Mutating a Minibinder Against a Bacterial SDR Family Oxidoreductase

The target is a bacterial SDR family oxidoreductase.

Target sequence: MGVNVKGVFLMSKHAIPTMLNGGVIVNSGSGWGLVGGLNAASYCASKGAVVQLTRAMALDHAKQGIRVNCICPGDIDTPLLMNEADQLMVNRDAFRAAAANRPLGRIGTPKDVAQSVLYLASKAAEFVTGTTLVVDGGGLAGSTS

Starting binder sequence: PSEEEMNDRLVDAIAEVFRENGINDLEIRDKTVTFEDGSTARLVIFIADDIIQEVYLPKGGRFSIVTYPRN

The predicted pose of the binder on its target:
């Protein structure tokens, strides 16, 4: 439970001293850090803590020129997706098929994540800190039934 | 796919994005970092002309990505 939060804190403690001229930090979160999930209380709490840690770091380091944001992938074909399927004890192929059932009609990819990180790290996001960018093809936007 | 294989796909995707944005002389370093509590993470460092991007990949399919100016 605390491993997710502690890992982000330890990474930050390692990296921030090298960011003498500012920079950008993007932490990985999850949609389950923003909304709850059935039978996933520990996972949701862990991911919620990363969202709040991101906000605190953004406030603490803004004067250093460091922006800190969280990216919250939905069902992305990544290590995070495979760990989620395993934690929920579902068949991975069925999990992938269900993951494509979202407004944009496909499972997300590592490139979708990498492009979102590029945006957050770019000057296009110079006024963006302490926020959460949801990369889920519309999965959390609402009900469509 | 294993956690390591999926992490490799993320690293490859980041490299591809650099390339698509015109960064052709990209240097990549791949190492292990040990934190003060003894825990470790894979650290992949992308060195471009004017920026450095560090990808921290601890166990459990998580990441943190740090981008800052070179020099």
């Amino acid at each position: 439970m605390g491993v997710n939060v502690k890992g982000v804190f330890l990474m930050s403690k390692h990296a921030i001293p090298t960011m003498l001229n500012g920079g950008v930090i993007v932490n990985s979160g999850s949609g389950w850090g923003l909304v709850g999930g059935l039978n996933a209380a520990s996972y949701c709490a862990s991911k919620g803590a990363v969202v709040q840690l991101t906000r605190a770091m953004a406030l603490d380091h803004a004067k250093q020129g460091i922006r800190v944001n969280c990216i919250c992938p939905g069902d992305i074909d990544t290590p995070l997706l495979m760990n989620e399927a395993d934690q929920l004890m579902v068949n991975r192929d069925a999990f992938r098929a269900a993951a494509a059932n979202r407004p944009l009609g496909r499972i997300g990819t590592p490139k979708d994540v990498a492009q979102s990180v590029l945006y957050l790290a770019s000057k296009a996001a110079e006024f963006v800190t302490g926020t959460t960018l949801v990369v889920d093809g519309g999965g959390l936007a609402g009900s469509t039934s | 796919p294993s956690e390591e294989e999926m992490n490799d796909r993320l690293v490859d995707a980041i490299a591809e994005v650099f390339r698509e944005n015109g960064i052709n002389d990209l240097e990549i370093r791949d190492k292990t970092v040990t934190f003060e509590d003894g825990s470790t993470a894979r650290l992949v460092i992308f060195i471009a002309d004017d920026i450095i991007q560090e990808v921290y990949l601890p166990k459990g399919g998580r990441f943190s990505i740090v981008t800052y100016p070179r020099n």

All structures and effects described here are computed, with each predicted complex judged at its binding interface, and none is measured.

1. The first step makes S39N + Y68N in the binder. S39 grazes target L10, and Y68 rests on target M19. Predicted affinity falls sharply, so the starting design stays. N39 has no stable partner, and N68 only brushes target T18, M19, G22 and G23. Losing the aromatic ring may matter, although contacts also disappear elsewhere.

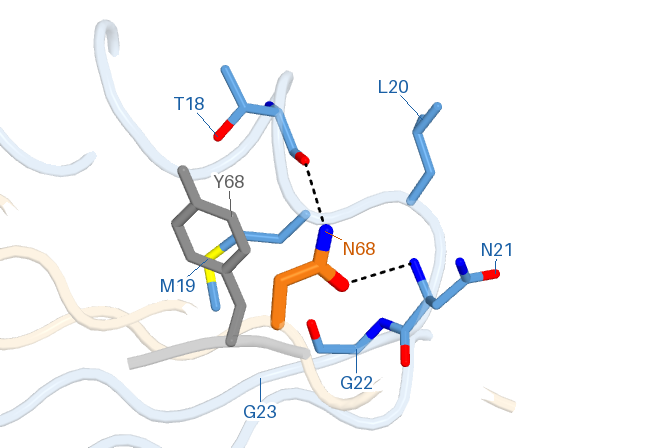
Y68N near target T18, M19, G22 and G23, with the old side chain gray, the new one orange and target residues blue. Here and below, any dashes link polar atoms that lie close in one sampled model; the text goes by what most predictions agree on, which may be fewer bonds.

2. In R9Q + Y68L, the arginine starts out just reaching target D77 and P110, and the tyrosine lies against M19. The pair is computed to be highly unfavorable. The binder cannot be placed reliably, so whether leucine can stand in for the ring remains open.

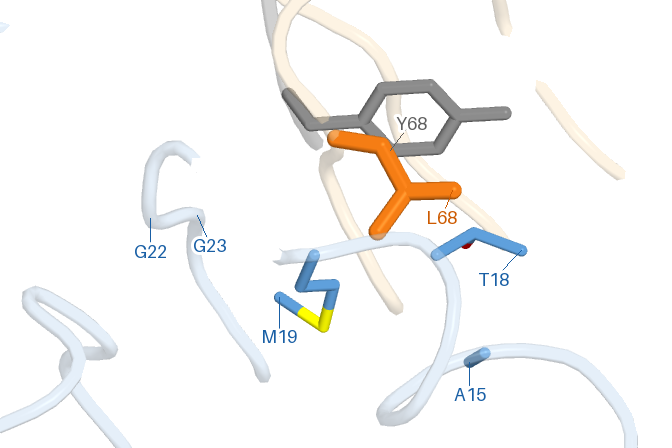
Y68L near target A15, T18 and M19.

3. Next comes E36Y + Y56N. E36 contacts target L10 and forms a salt bridge with K13, while Y56 covers target M11, H14 and A15 and hydrogen-bonds to H14. The variant is far inferior by the score and has no dependable pose. Tyrosine cannot supply the negative charge, and asparagine is probably too small and polar to cover the patch.

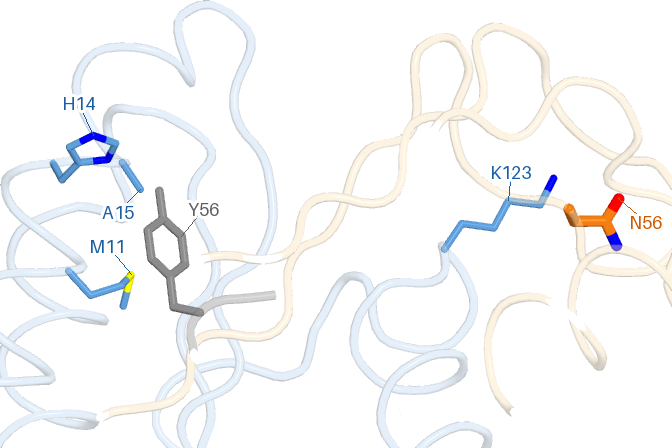
Y56N beside target M11, H14 and A15, with the variant superimposed on the earlier pose.

4. A13S + E20D alters the binder's first helix, where A13 sits against target P110 and K111, and E20 pairs with the charge of K111. Predicted affinity falls. Both replacements keep these interactions, so the contacts do not explain the decline. Serine and aspartate do, however, generally favor helices less than alanine and glutamate.

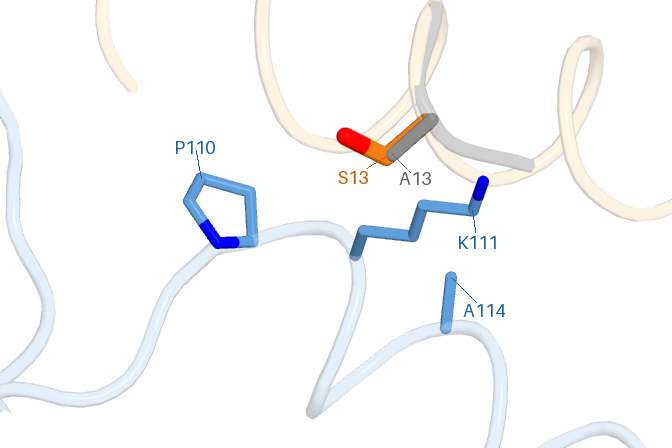
A13S beside target P110, K111 and A114.

5. F35N + D37E changes a phenylalanine lying on target L10, M11 and H14 and an aspartate salt-bridged to target K6. The result is much inferior by the score, with no trustworthy placement. Glutamate preserves the charge, which makes the loss of the nonpolar ring the likelier, though unproven, cause.

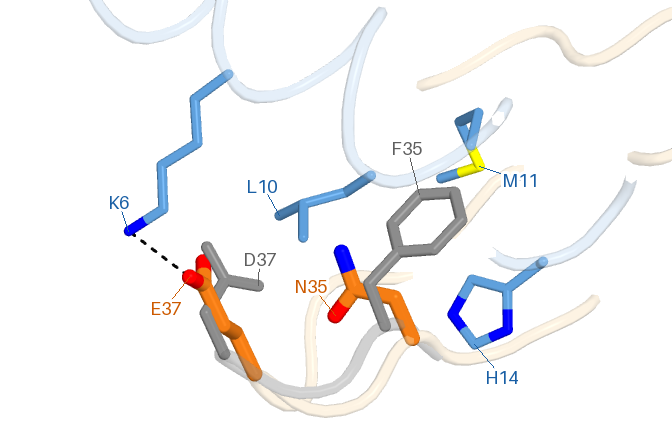
F35N + D37E near target K6, L10, M11 and H14.

6. V17E + F63Q acts on two parts of the binder. Helical V17 meets target A114, Q115 and L118. In the fourth strand, F63 contacts target S28, I71 and V113, and its backbone hydrogen-bonds to S28. Predicted affinity drops steeply, and the pose becomes uncertain. Placing polar groups against these largely nonpolar surfaces probably costs hydration with little in return.

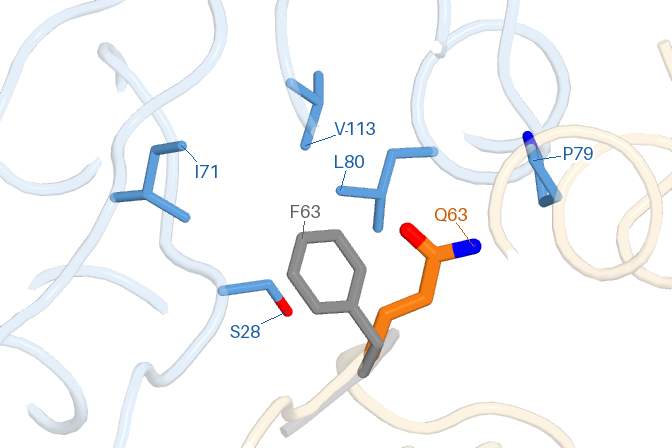
F63Q among target S28, I71 and V113, with the variant overlaid on the earlier pose.

7. In Q53K + I65L, Q53 only skims target V117, whereas I65 leans on it and shares a backbone hydrogen bond with target V26. The change is computed to be strongly unfavorable. The binder shifts, K53 finds no lasting partner, and L65 meets target S28 instead, without the V26 bond. Leucine lacks isoleucine's beta branch and may support this strand pairing less well.

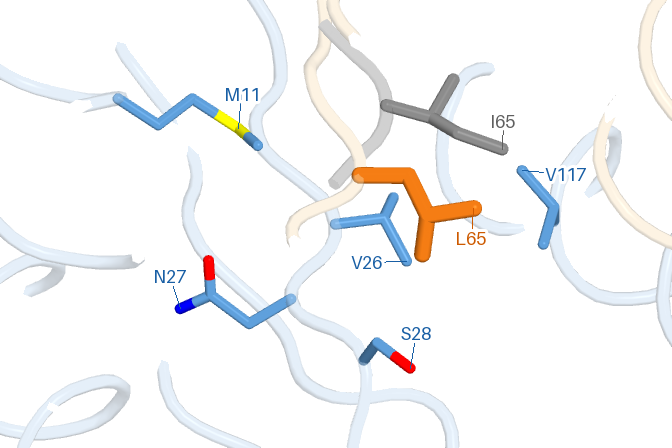
I65L near target V26, S28 and V117.

8. L10G + P69R replaces two lightly engaged residues: binder L10 at the edge of target P110 and V113, and P69 beside target N21 and G22. Predicted affinity falls a long way, and no reliable pose emerges. Such slight contacts explain little, but glycine may destabilize the binder's helix.

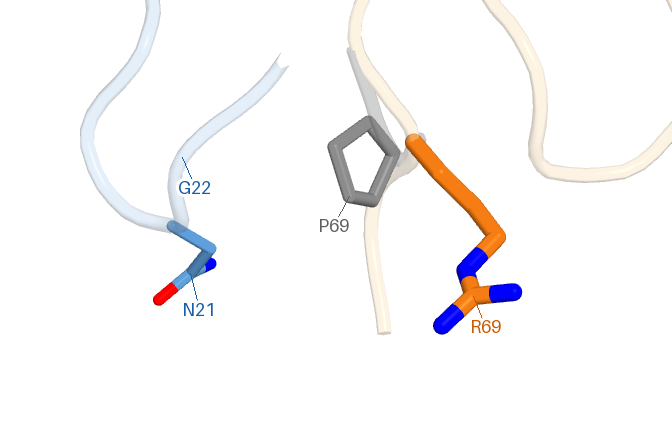
P69R near target N21 and G22, with the variant placed on the earlier pose.

9. The next step is P1K + T67I. P1 has no persistent target contact, while T67 touches target A121 and pairs through its backbone with V24. The variant is inferior by the score. K1 remains free, and I67 keeps both interactions and adds packing on V24. Binder Y56 loses its hydrogen bond to target H14, but the cause of the decline is unclear.

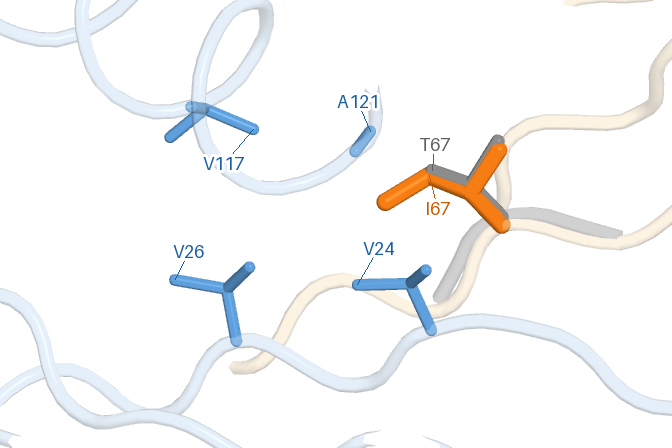
T67I beside target V24, V26, V117 and A121.

10. S39E + E54D mutates residues that merely brush target L10 and A15, respectively. The pair is computed to be very unfavorable. D54 still skims A15 and E39 gains a salt bridge to target K6, but the binder moves: its F35 leaves target L10, and its A13 and E16 lose packing on K111. The new charge pair apparently cannot compensate.

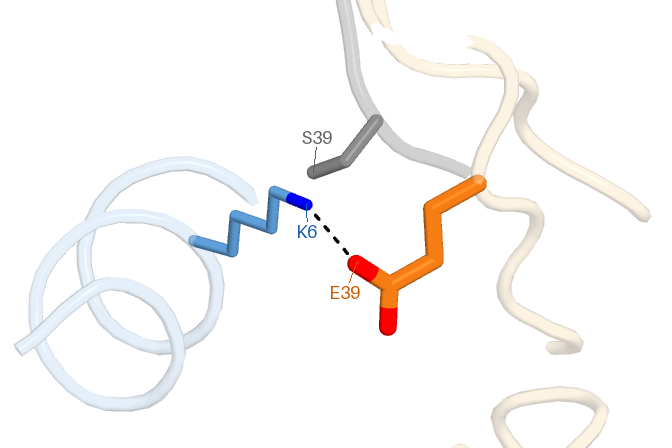
S39E near target K6, with the old binder superimposed on the new pose.

11. E36M + E54Q removes two charges, one from the salt bridge with target K13 and one from the fringe of target A15. Predicted affinity falls heavily. Q54 still grazes A15, but M36 holds neither K13 nor L10 of the target. As in step 3, the result suggests that position 36 benefits from an acid.

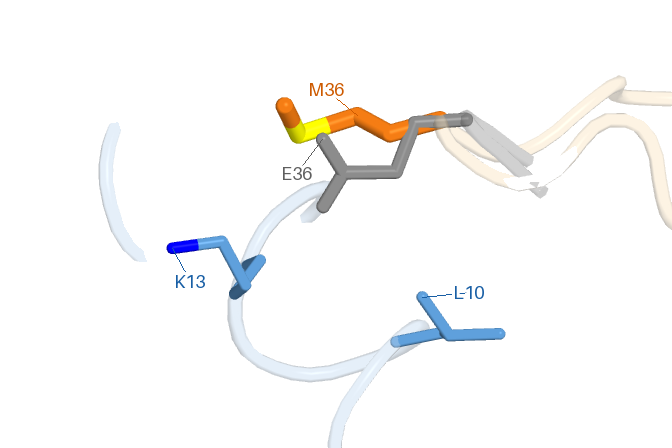
E36M near target L10 and K13.

12. R62L + I65V changes the fourth strand. R62 contacts and hydrogen-bonds to target N4 but lies near the like charge of K47, and I65 engages target V26 and V117. Predicted affinity is essentially unchanged, and the starting design remains the best design so far. L62 still touches N4, perhaps trading the hydrogen bond for relief from repulsion. V65, beta-branched like isoleucine, keeps both contacts.

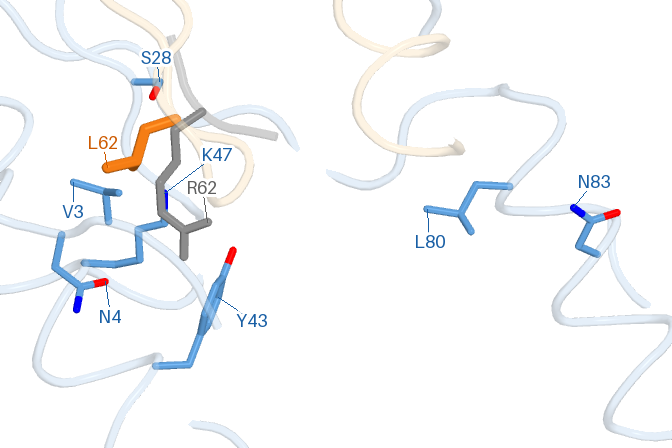
R62L near target N4, S28 and K47.

13. P58L + R62L pairs the same replacement of the arginine near target N4 and K47 with mutation of a proline that has no regular target contact. Predicted affinity rises, and both mutations are carried forward. L58 reaches target G7 and V8, and L62 lies against N4 and K47. The added nonpolar packing plausibly outweighs the contacts lost by binder D37, Y56 and Y68. Step 12 hints that L58 matters, but neither leucine is tested alone.

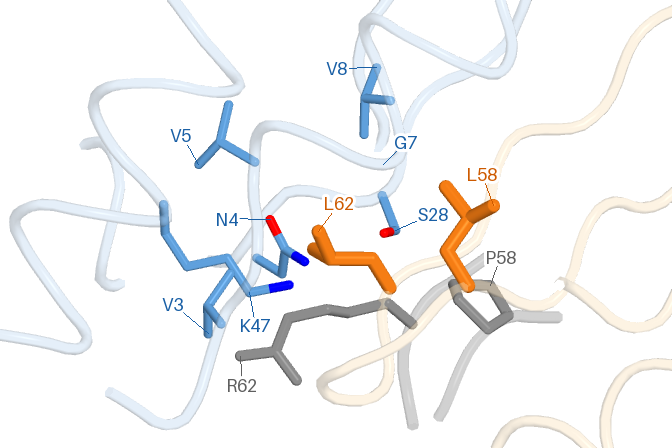
P58L + R62L near target N4, G7, V8 and K47.

14. D25L + T32I changes a loop residue and a first-strand residue, neither in steady contact with the target. The variant is superior by the score and becomes the best design so far. Neither new side chain engages the target either. However, binder N21 now hydrogen-bonds to target Q115 and joins binder I23 against target L118, while a few contacts fade elsewhere. The benefit is probably indirect, perhaps through local reshaping of the binder.

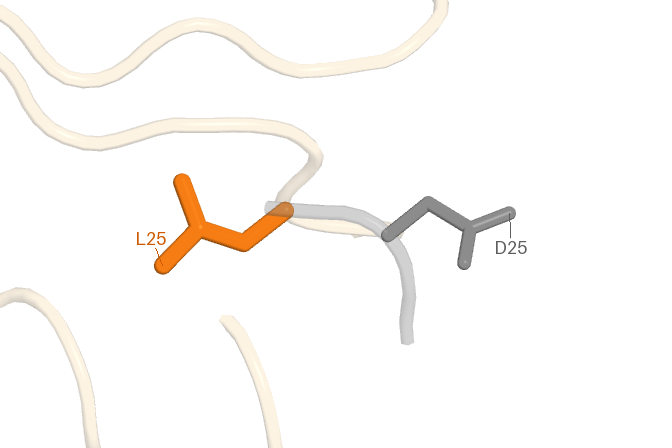
D25L, with the old binder overlaid on the new pose and no target residue close enough to draw.

15. In V33Y + S64A, V33 now only grazes target H14, while S64 touches target M11 and hydrogen-bonds to N27. The pair is computed to be unfavorable and is dropped. Y33 gains packing and a hydrogen bond at H14, but binder F35 loses its contact there. A64 keeps M11 and gives up the N27 bond. Crowding around the histidine or the missing hydroxyl could be responsible.

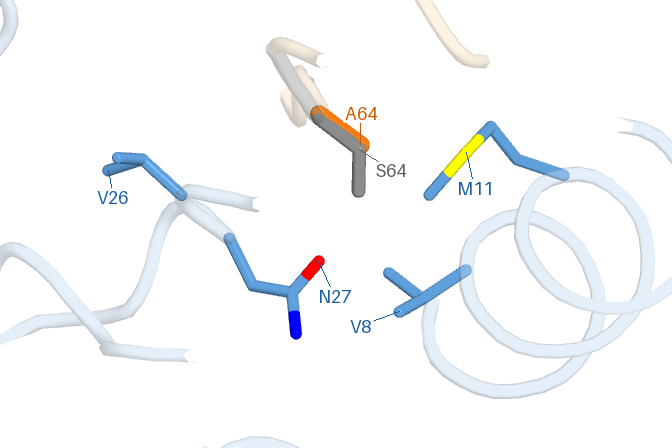
S64A beside target V8, M11, V26 and N27.

16. R9Q + A13Y returns to the helix, where both residues now lie against target P110 and A13 also meets K111. Predicted affinity falls markedly. Q9 moves to target P79, while Y13 keeps alanine's partners. Tyrosine may be too bulky for this close approach, but R9Q also appears in the large decline of step 2 and could contribute.

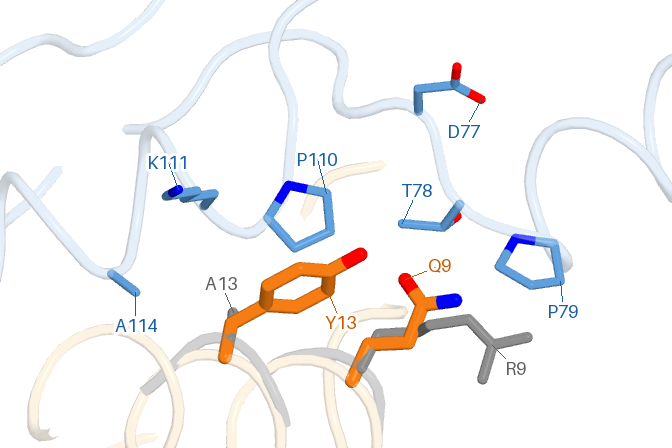
R9Q + A13Y near target P79, P110 and K111.

17. F35L + L58V shrinks the side chains covering target L10, M11 and H14 and target G7 and V8, respectively. The variant is inferior by the score and is set aside. L35 retains all its partners, while V58 leaves G7 and V8 for M11. The smaller residues probably cover this surface less completely.

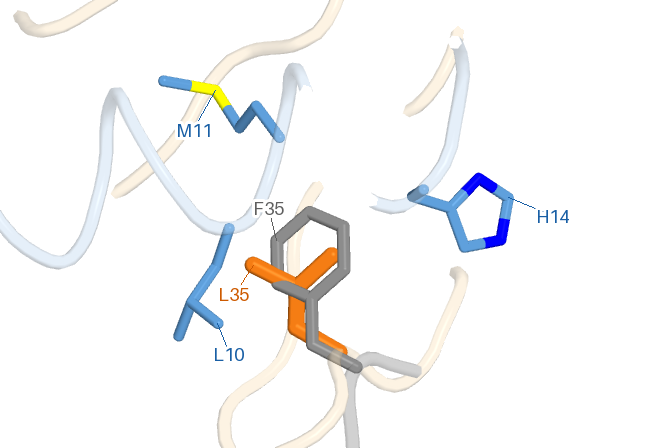
F35L against target L10, M11 and H14.

The best design overall comes from step 14 and carries D25L + T32I + P58L + R62L. It is far superior to the start by the score, and its interface is predicted with confidence.

Final binder sequence: PSEEEMNDRLVDAIAEVFRENGINLLEIRDKIVTFEDGSTARLVIFIADDIIQEVYLLKGGLFSIVTYPRN

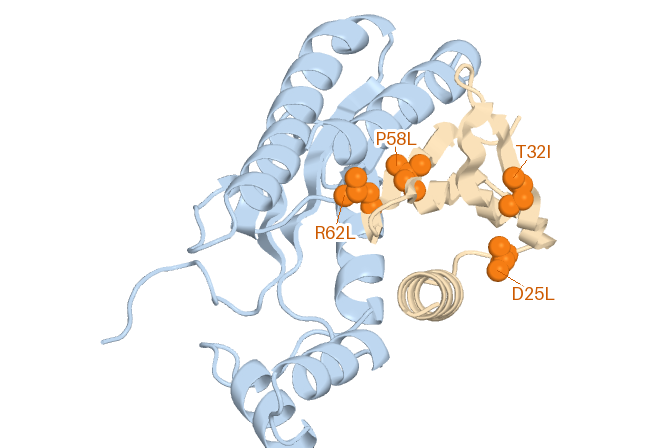
The whole final complex, with the target pale blue, the binder pale orange and side chains that differ from the start shown as orange spheres.

Against this target, the predictions favor a binder strand whose backbone pairs with target S28, V26 and V24 through positions 63, 65 and 67. They favor an aromatic residue at 63, a beta-branched nonpolar one at 65, threonine at 67, and serine at 64 to reach target N27. On the target's first helix, they favor aromatic residues at binder positions 35 and 56 around M11 and H14, with leucines at 58 and 62 near G7, V8 and N4. The binder's helix appears best with a small alanine at 13 against target P110 and K111, a nonpolar residue at 17 against L118, and asparagine at 21 toward Q115. Acids at binder positions 16 and 20 complement target K111, and those at 36 and 37 complement K13 and K6.

The predictions disfavor polar replacements on the nonpolar patches, removal of the acid at 36, glycine within the helix, and new contacts gained at the expense of established ones. Because every step changes two residues, these preferences at individual positions remain inferences.